# Fitting a minibinder to a PB1 domain

This site asks a binder to satisfy greasy and polar chemistry side by side. The target, a PB1 domain-containing protein from Hexacorallia, presents strands bearing hydrophobic side chains next to a helix rich in amides and charges. Covering the former releases ordered water, while covering the latter costs energy unless the binder supplies new hydrogen-bond partners.

Target sequence: MFITVLYGDEESLLFNPSCTVVNLLDNIRERCGFSDSGNILDLTDQTGLVLELTDHQSDNASKYLTQKAEYILVEKRVQQTSTSEPNSSPSQDITYVPLLNKLDKFPNYQMRVAQPSPSPASTGGGKHGKTRKGKRRKANGD

Starting binder, 89 residues: SRRALERKLRRLLRAARDIFRAYVEDPAAPKRRNFRREMRMEREVLLDLMEVFREIYESVDSPRIKRLIRRSLREIRRWAREMLRRLRQ

Predicted complex (target, then binder):
């Protein structure tokens, strides 16, 4: 079992994903040459869907990866939102930056995270009966 | 296409060589905490690549591509054997 990680200037390396996510990401960091940075790493598929591997550090990474698939290396940037009130909940801004320099081979690449809602499949069956524009019928406000 | 397949095979061969370099030729590698486990796991990648190359060998008609595959398999097998020898020390 192996995956391909794409990064840099047309660089690619192969990794065995049959280990914990933290071990895989550490191996990727070392072999791709990011050992000296404190960057948090993650992967996307070729469409830009972020796998959010950092949320599953103790899991076997193969649960989230497809054999022989290609993934794009990205940096997860976490910015603590400055809080002007000490007792407000801290918030975090998370952005992902591709570490593959040229994405022109992937014209449909759109960096994004999975939405937690399973809804598109579950609502598809009732779409004709869906009010669709029920809110739009009240669209005297839309 | 035949040209795209050849590029893919060369990329895979280069990636196999990069595994070998990372674990056998890098003098800093043995100092990493999980070195032996990682080397064992990445050696499995070499074995899986050999199987991919064998499958492609049986599916193509091009003598040029078959020669590239045979040469590639010889190299990958040599690298996998050296990694195994290191793991048994």
């Amino acid at each position: 079992m192996f995956i391909t990680v794409l990064y840099g200037d047309e660089e690619s390396l192969l990794f065995n994903p049959s280990c914990t996510v933290v071990n895989l990401l550490d191996n990727i960091r070392e072999r791709c040459g990011f050992s000296d940075s404190g960057n948090i790493l993650d992967l996307t598929d070729q469409t830009g869907l972020v796998l959010e591997l950092t949320d599953h550090q103790s899991d076997n990474a193969s649960k989230y990866l497809t054999q022989k698939a290609e993934y794009i290396l990205v940096e997860k940037r976490v910015q603590q939102t400055s809080t002007s009130e000490p007792n407000s909940s801290p918030s975090q801004d998370i952005t992902y930056v591709p570490l593959l320099n040229k994405l022109d081979k992937f014209p449909n690449y759109q960096m994004r995270v999975a939405q937690p809602s399973p809804s598109p499949a579950s609502t598809g069956g009732g779409k004709h009966g869906k009010t669709r524009k029920g809110k739009r019928r009240k669209a005297n406000g839309d | 296409s035949r040209r795209a397949l050849e590029r893919k095979l060369r990329r895979l061969l280069r990636a196999a060589r990069d595994i070998f370099r990372a674990y056998v030729e890098d003098p800093a590698a043995p100092k990493r905490r999980n070195f032996r486990r990682e080397m064992r796991m990445e050696r499995e990648v070499l074995l899986d690549l050999m199987e991919v190359f064998r499958e492609i060998y049986e599916s193509v008609d091009s003598p040029r591509i078959k020669r590239l595959i045979r040469r590639s398999l010889r190299e990958i097998r040599r690298w996998a054997r050296e990694m195994l020898r290191r793991l048994r020390q």

The binder meets the site with its first two helices and the loop between them. All structures and outcomes here come from computation, not from measurement. Each round alters the incumbent, the best design so far, and is judged against it.

## Round 1: Tyr23Trp

Tyr23Trp probably impairs binding severely. On the binder's first helix, Tyr23 hydrogen-bonds to target Asn27 and rests against target Arg31. Tryptophan keeps neither contact, and binder Glu44 also loses its hydrogen bond to target Asn16. The larger ring, with its donor in a different place, seems a poor substitute for a phenol.

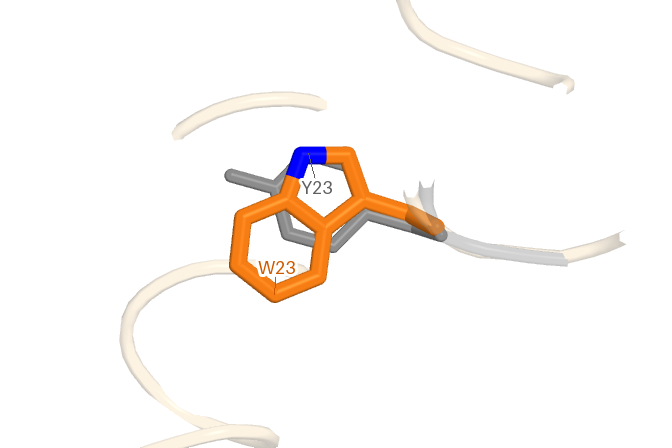
Tyr23Trp, with the old binder laid onto the new pose: old side chains are gray, new ones orange and target residues blue, though none is close enough to draw here. Each close-up shows one of several predicted models, with close polar atoms joined by dashes; the discussion ignores those that don't recur across predictions.

## Round 2: Ile19Val + Met41Gln

With Ile19Val + Met41Gln, the target is predicted to find a much looser partner. Binder Ile19 only grazes target Leu14 and Arg31, and valine no longer reaches Leu14. On the second helix, Gln41 retains the backbone hydrogen bond to target Asn16 but loses methionine's packing against Asn16 and Cys19. Both changes remove nonpolar surface, and either could be responsible.

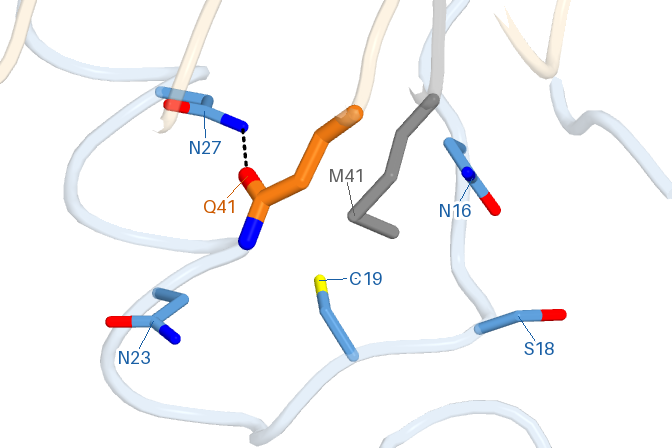
Met41Gln with target Asn16, Ser18, Cys19, Asn23 and Asn27.

## Round 3: Ile19Phe

The predicted effect of Ile19Phe is a large reduction in binding. Phenylalanine makes fuller contact with target Leu14 and Arg31, but the binder shifts. Its Tyr23 leaves target Arg31, its Arg32 leaves target Glu30, and its Met41 stops nestling against target Asn16. The ring appears to buy local contact at the expense of the wider fit.

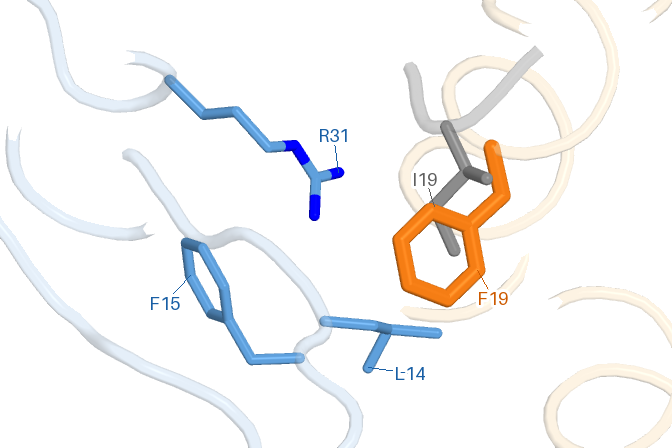
Ile19Phe with target Leu14, Phe15 and Arg31.

## Round 4: Tyr23Phe

Tyr23Phe probably impairs binding. Removing the hydroxyl removes the hydrogen bond to target Asn27, and the remaining ring no longer settles against target Arg31. Together with the tryptophan result, this suggests that a well-placed hydroxyl holds the ring at the interface.

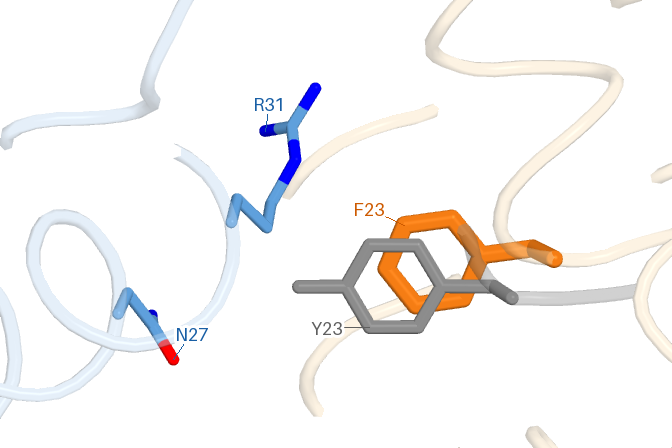
Tyr23Phe with target Asn27 and Arg31.

## Round 5: Ala15Gly

If Ala15Gly is built in, the target is expected to find a tighter partner, and this design becomes the incumbent. Binder Ala15 lies against target Leu14, which glycine merely brushes. Meanwhile binder Leu12 gains contact with target Phe2, and binder Glu44 loses its bond to target Asn16. Glycine usually destabilizes a helix, but here a small resettling of that helix may repay the cost.

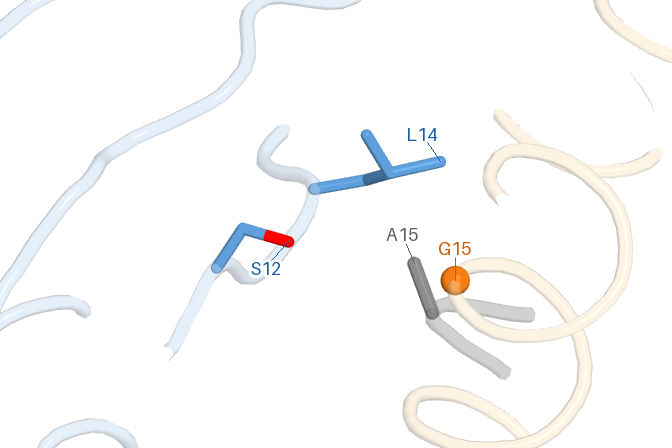
Ala15Gly with target Ser12 and Leu14.

## Round 6: Gly15Ile + Ala16Phe

The computed effect of Gly15Ile + Ala16Phe is a large loss of binding. Both original residues sit at the edge of target Leu14, and the variant cannot be placed reliably on the target. Crowding is plausible, although the pair does not reveal which change matters.

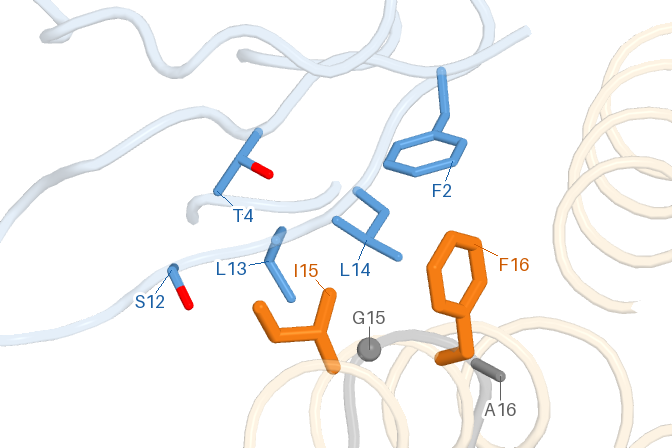
Gly15Ile + Ala16Phe laid onto the earlier pose, with target Phe2, Thr4, Ser12, Leu13 and Leu14.

## Round 7: Arg32His + Met41Leu

Arg32His + Met41Leu probably makes little difference to binding, so the incumbent stays. In the binder's loop, histidine gives up arginine's salt bridge and packing with target Glu30. Leu41 keeps the backbone hydrogen bond to target Asn16 and leans on that residue instead of Cys19, while binder Glu44 regains its bond to Asn16. The salt bridge may be dispensable, or the gains may offset its loss.

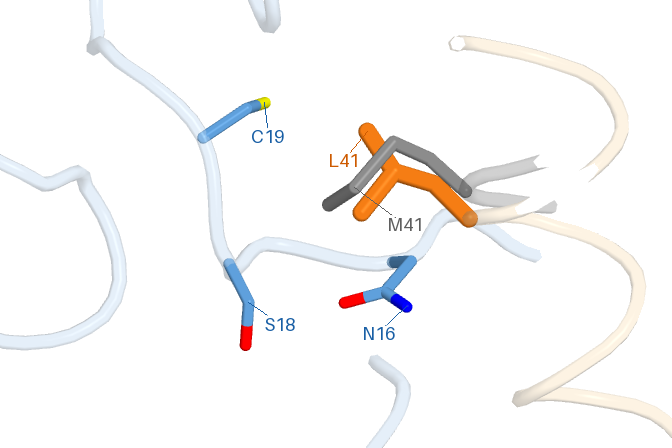
Met41Leu with target Asn16, Ser18 and Cys19.

## Round 8: Val45Ser

Given Val45Ser, the target is predicted to find a looser partner. Valine, on the binder's second helix, fits among target Phe2, Leu14 and Asn16. Serine trades these contacts for a hydrogen bond to the backbone of target Met1, and binder Leu49 slips off target Leu14. A polar bond that competes with water is apparently poor payment for lost hydrophobic burial.

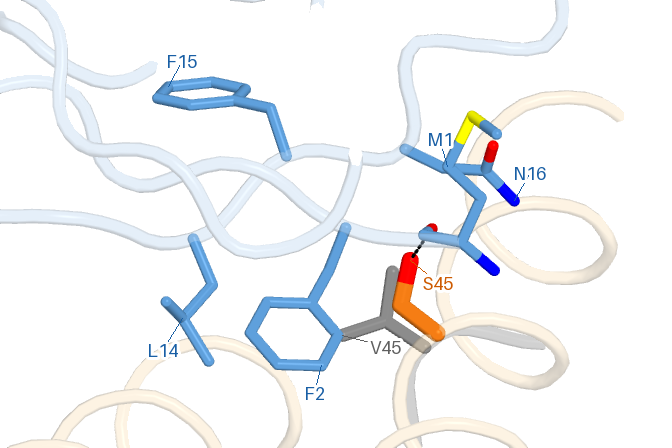
Val45Ser with target Met1, Phe2, Leu14, Phe15 and Asn16.

## Round 9: Leu49His

The modelled effect of Leu49His is a steep drop in binding. One helical turn beyond Val45, binder Leu49 spans target Phe2 and Leu14, whereas histidine keeps only Leu14. The binder moves, its Arg7 and Arg11 finding polar partners at target Asp9 and Glu10 while its Tyr23 loses the bond to target Asn27. A polar ring seems ill suited to this greasy patch.

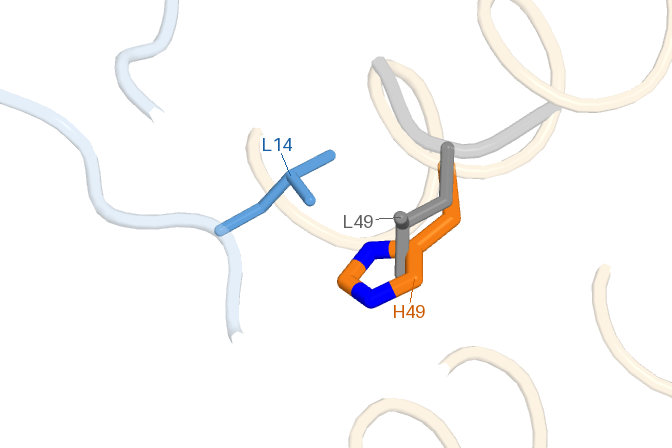
Leu49His with target Leu14, the old binder laid onto the new pose.

## Round 10: Ala16Val

Ala16Val probably impairs binding greatly. Both alanine and valine only skim target Leu14, so the contacts do not explain the result. A side chain branched at its beta carbon might disturb the binder's own helix or core, but that is conjecture.

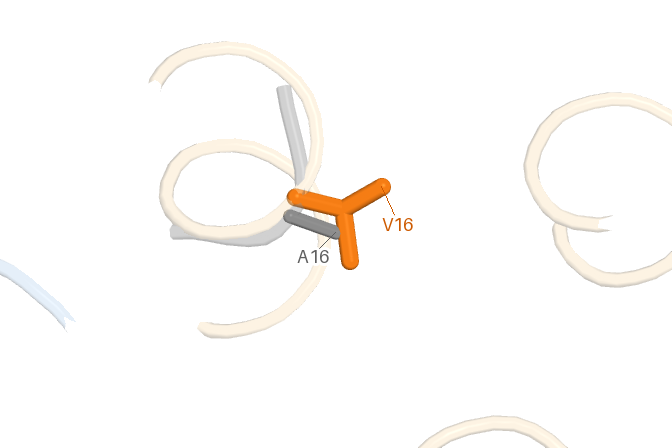
Ala16Val, with no target residue near enough to draw.

## Round 11: Gly15Leu + Arg37Ala

With Gly15Leu + Arg37Ala, the target is expected to find an essentially unchanged partner, and the incumbent stands. Leu15 reaches target Ser12 and Leu14, while binder Leu12 loses target Phe2. On the second helix, Ala37 gives up arginine's hydrogen bond and packing with target Asn23. Gains and losses may cancel, but position 15 can evidently hold a sizeable side chain.

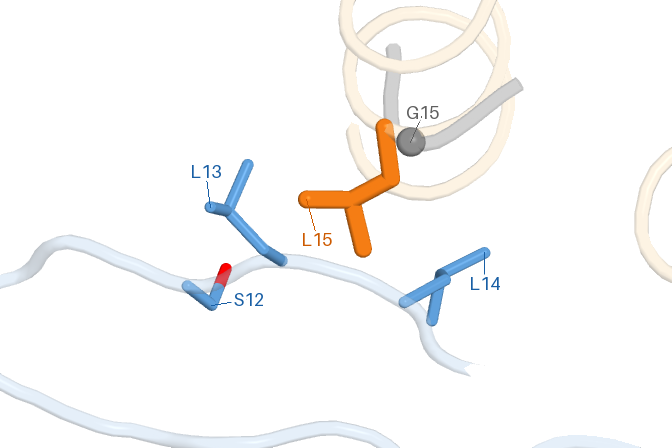
Gly15Leu with target Ser12, Leu13 and Leu14.

## Round 12: Arg37Leu + Glu38His

The predicted effect of Arg37Leu + Glu38His is improved binding, and the pair joins Gly15 in the new incumbent. Leu37 only brushes target Asn23, to which arginine hydrogen-bonds. Where Glu38 scarcely reaches target Asn27, histidine lies against both Asp26 and Asn27, and binder Glu44 recovers its bond to target Asn16. Removing a negative charge near the target's acidic Asp26 and Glu30 could help, though neither change is tested alone.

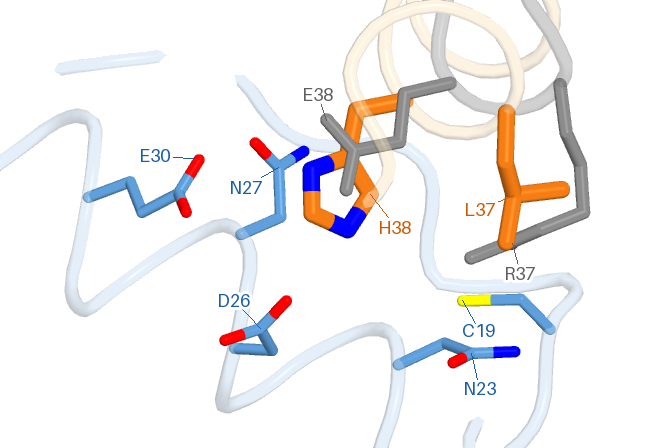
Arg37Leu + Glu38His with target Cys19, Asn23, Asp26, Asn27 and Glu30.

## Round 13: Asn34Arg

Asn34Arg probably leaves binding about the same and is not kept. The binder's loop asparagine just reaches target Asp26, while arginine hydrogen-bonds to target Asn23. The new bond may be worth little because it pins down a long, flexible side chain.

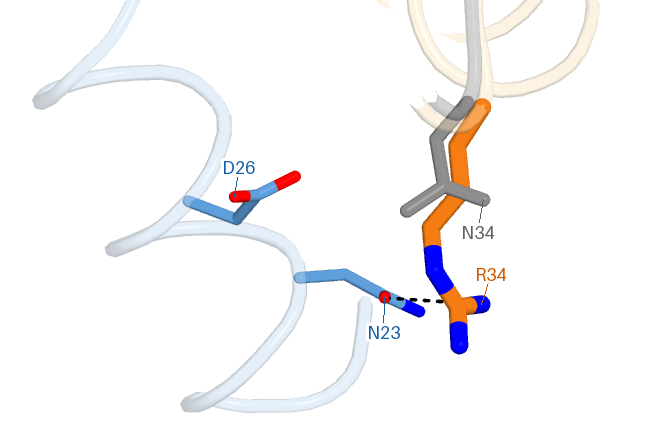
Asn34Arg with target Asn23 and Asp26.

## Round 14: Asn34Arg + Glu58Arg

If Asn34Arg + Glu58Arg is introduced, the target is predicted to find a far looser partner. No dependable binding arrangement emerges. Since Asn34Arg alone is neutral, suspicion falls on Glu58Arg or the combination. Glu58, on the binder's second helix, has no lasting contact with the target, so the contacts offer no explanation.

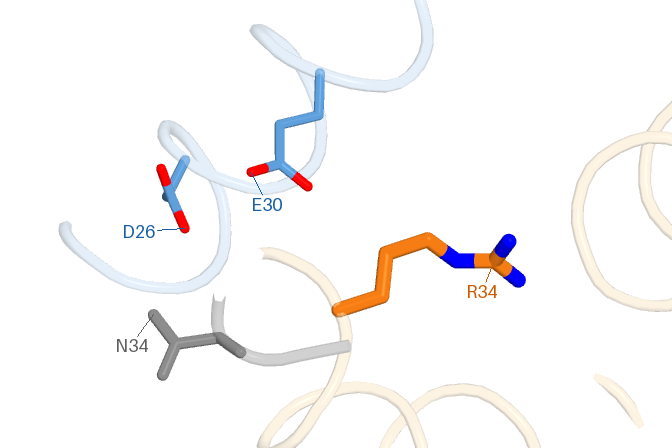
Asn34Arg laid onto the earlier pose, with target Asp26 and Glu30.

## Round 15: Ala16Gly + Glu42Lys

The expected effect of Ala16Gly + Glu42Lys is a large reduction in binding, with the binder's position left uncertain. In the incumbent, Glu42 on the second helix forms a salt bridge with target Arg31, hydrogen-bonds to target Asn27 and the Asn16 backbone, and lies against target Phe15. Lysine reverses that charge, while glycine may loosen the first helix beside target Leu14. Their contributions cannot be separated.

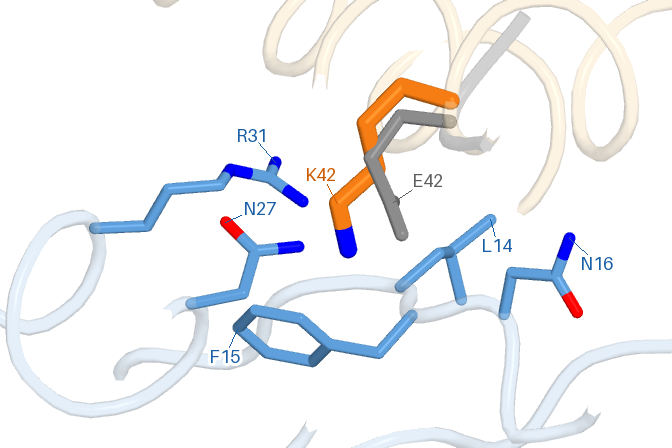
Glu42Lys laid onto the earlier pose, with target Leu14, Phe15, Asn16, Asn27 and Arg31.

## Round 16: Glu42Arg

Glu42Arg probably weakens binding drastically. Glutamate's network disappears, and a positive charge now sits close to target Arg31. Binder Tyr23 also loses target Asn27 and Arg31, and added contact with target Phe2 and Leu14 does not compensate. This isolated reversal argues that the site needs a negative hydrogen-bond acceptor here.

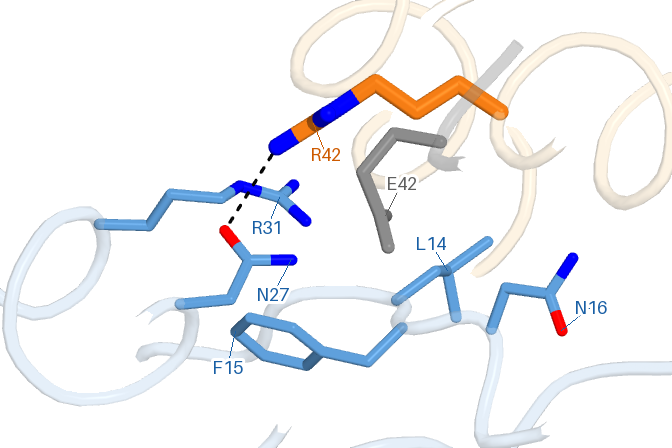
Glu42Arg with target Leu14, Phe15, Asn16, Asn27 and Arg31.

## Round 17: Arg32Tyr + Asp48Pro

With Arg32Tyr + Asp48Pro, the target is predicted to find a much weaker partner, whose placement is unresolved. In the incumbent, binder Arg32 touches target Glu30 and binder Asp48 hydrogen-bonds to the backbone of target Met1. Proline lacks both that carboxylate and the amide hydrogen a helix needs, making it the likelier cause, though the pair cannot prove it.

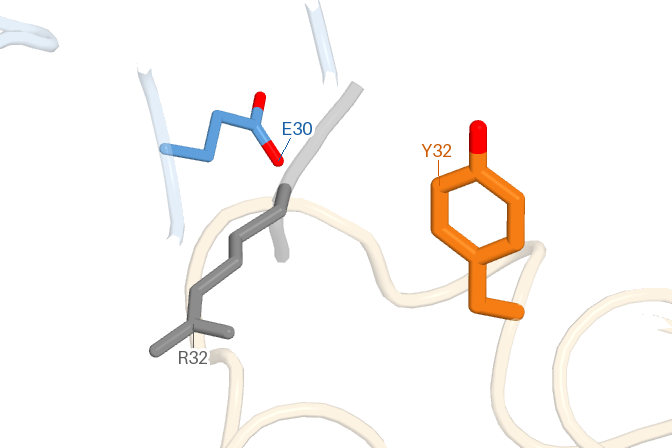
Arg32Tyr laid onto the earlier pose, with target Glu30.

## The final design

The best design carries Ala15Gly + Arg37Leu + Glu38His. It has a confidently modelled interface and is predicted to bind far better than the starting binder.

Final sequence: SRRALERKLRRLLRGARDIFRAYVEDPAAPKRRNFRLHMRMEREVLLDLMEVFREIYESVDSPRIKRLIRRSLREIRRWAREMLRRLRQ

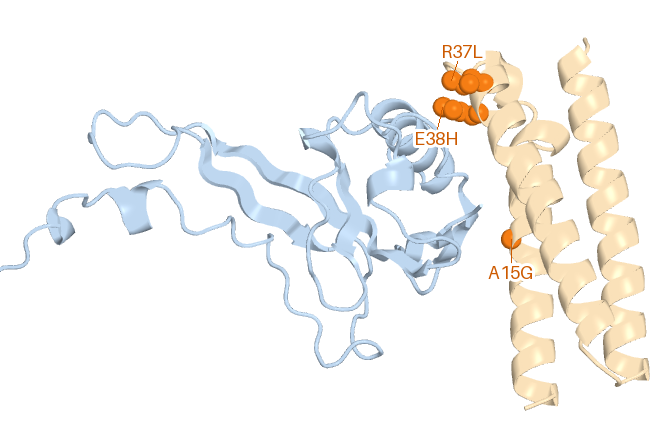
The whole final complex, target pale blue and binder pale orange, with side chains that differ from the start as orange spheres.

## What this target wants from a binder

The predictions favor a hydrophobic anchor beside a precise polar one. Binder Val45 and Leu49, joined by Leu12, cover the target's Phe2 and Leu14 patch, and positions 45 and 49 do best when nonpolar. Around target Asn27 and Arg31, the binder benefits from a carboxylate at 42 and tyrosine, hydroxyl included, at 23.

Nearby, the models favor methionine or perhaps leucine at binder position 41, and Leu37 with His38 facing the target's helix. Glycine is preferred to alanine at 15, although leucine is tolerated alongside Arg37Ala. Loop positions 32 and 34 appear to allow some variation.

The predictions argue against a positive charge at binder position 42, polar residues at 45 or 49, an aromatic ring at 19 and replacing Ala16. Proline at 48 and arginine at 58 are suspect on paired evidence only. A new contact seems worthwhile only when both anchors stay seated.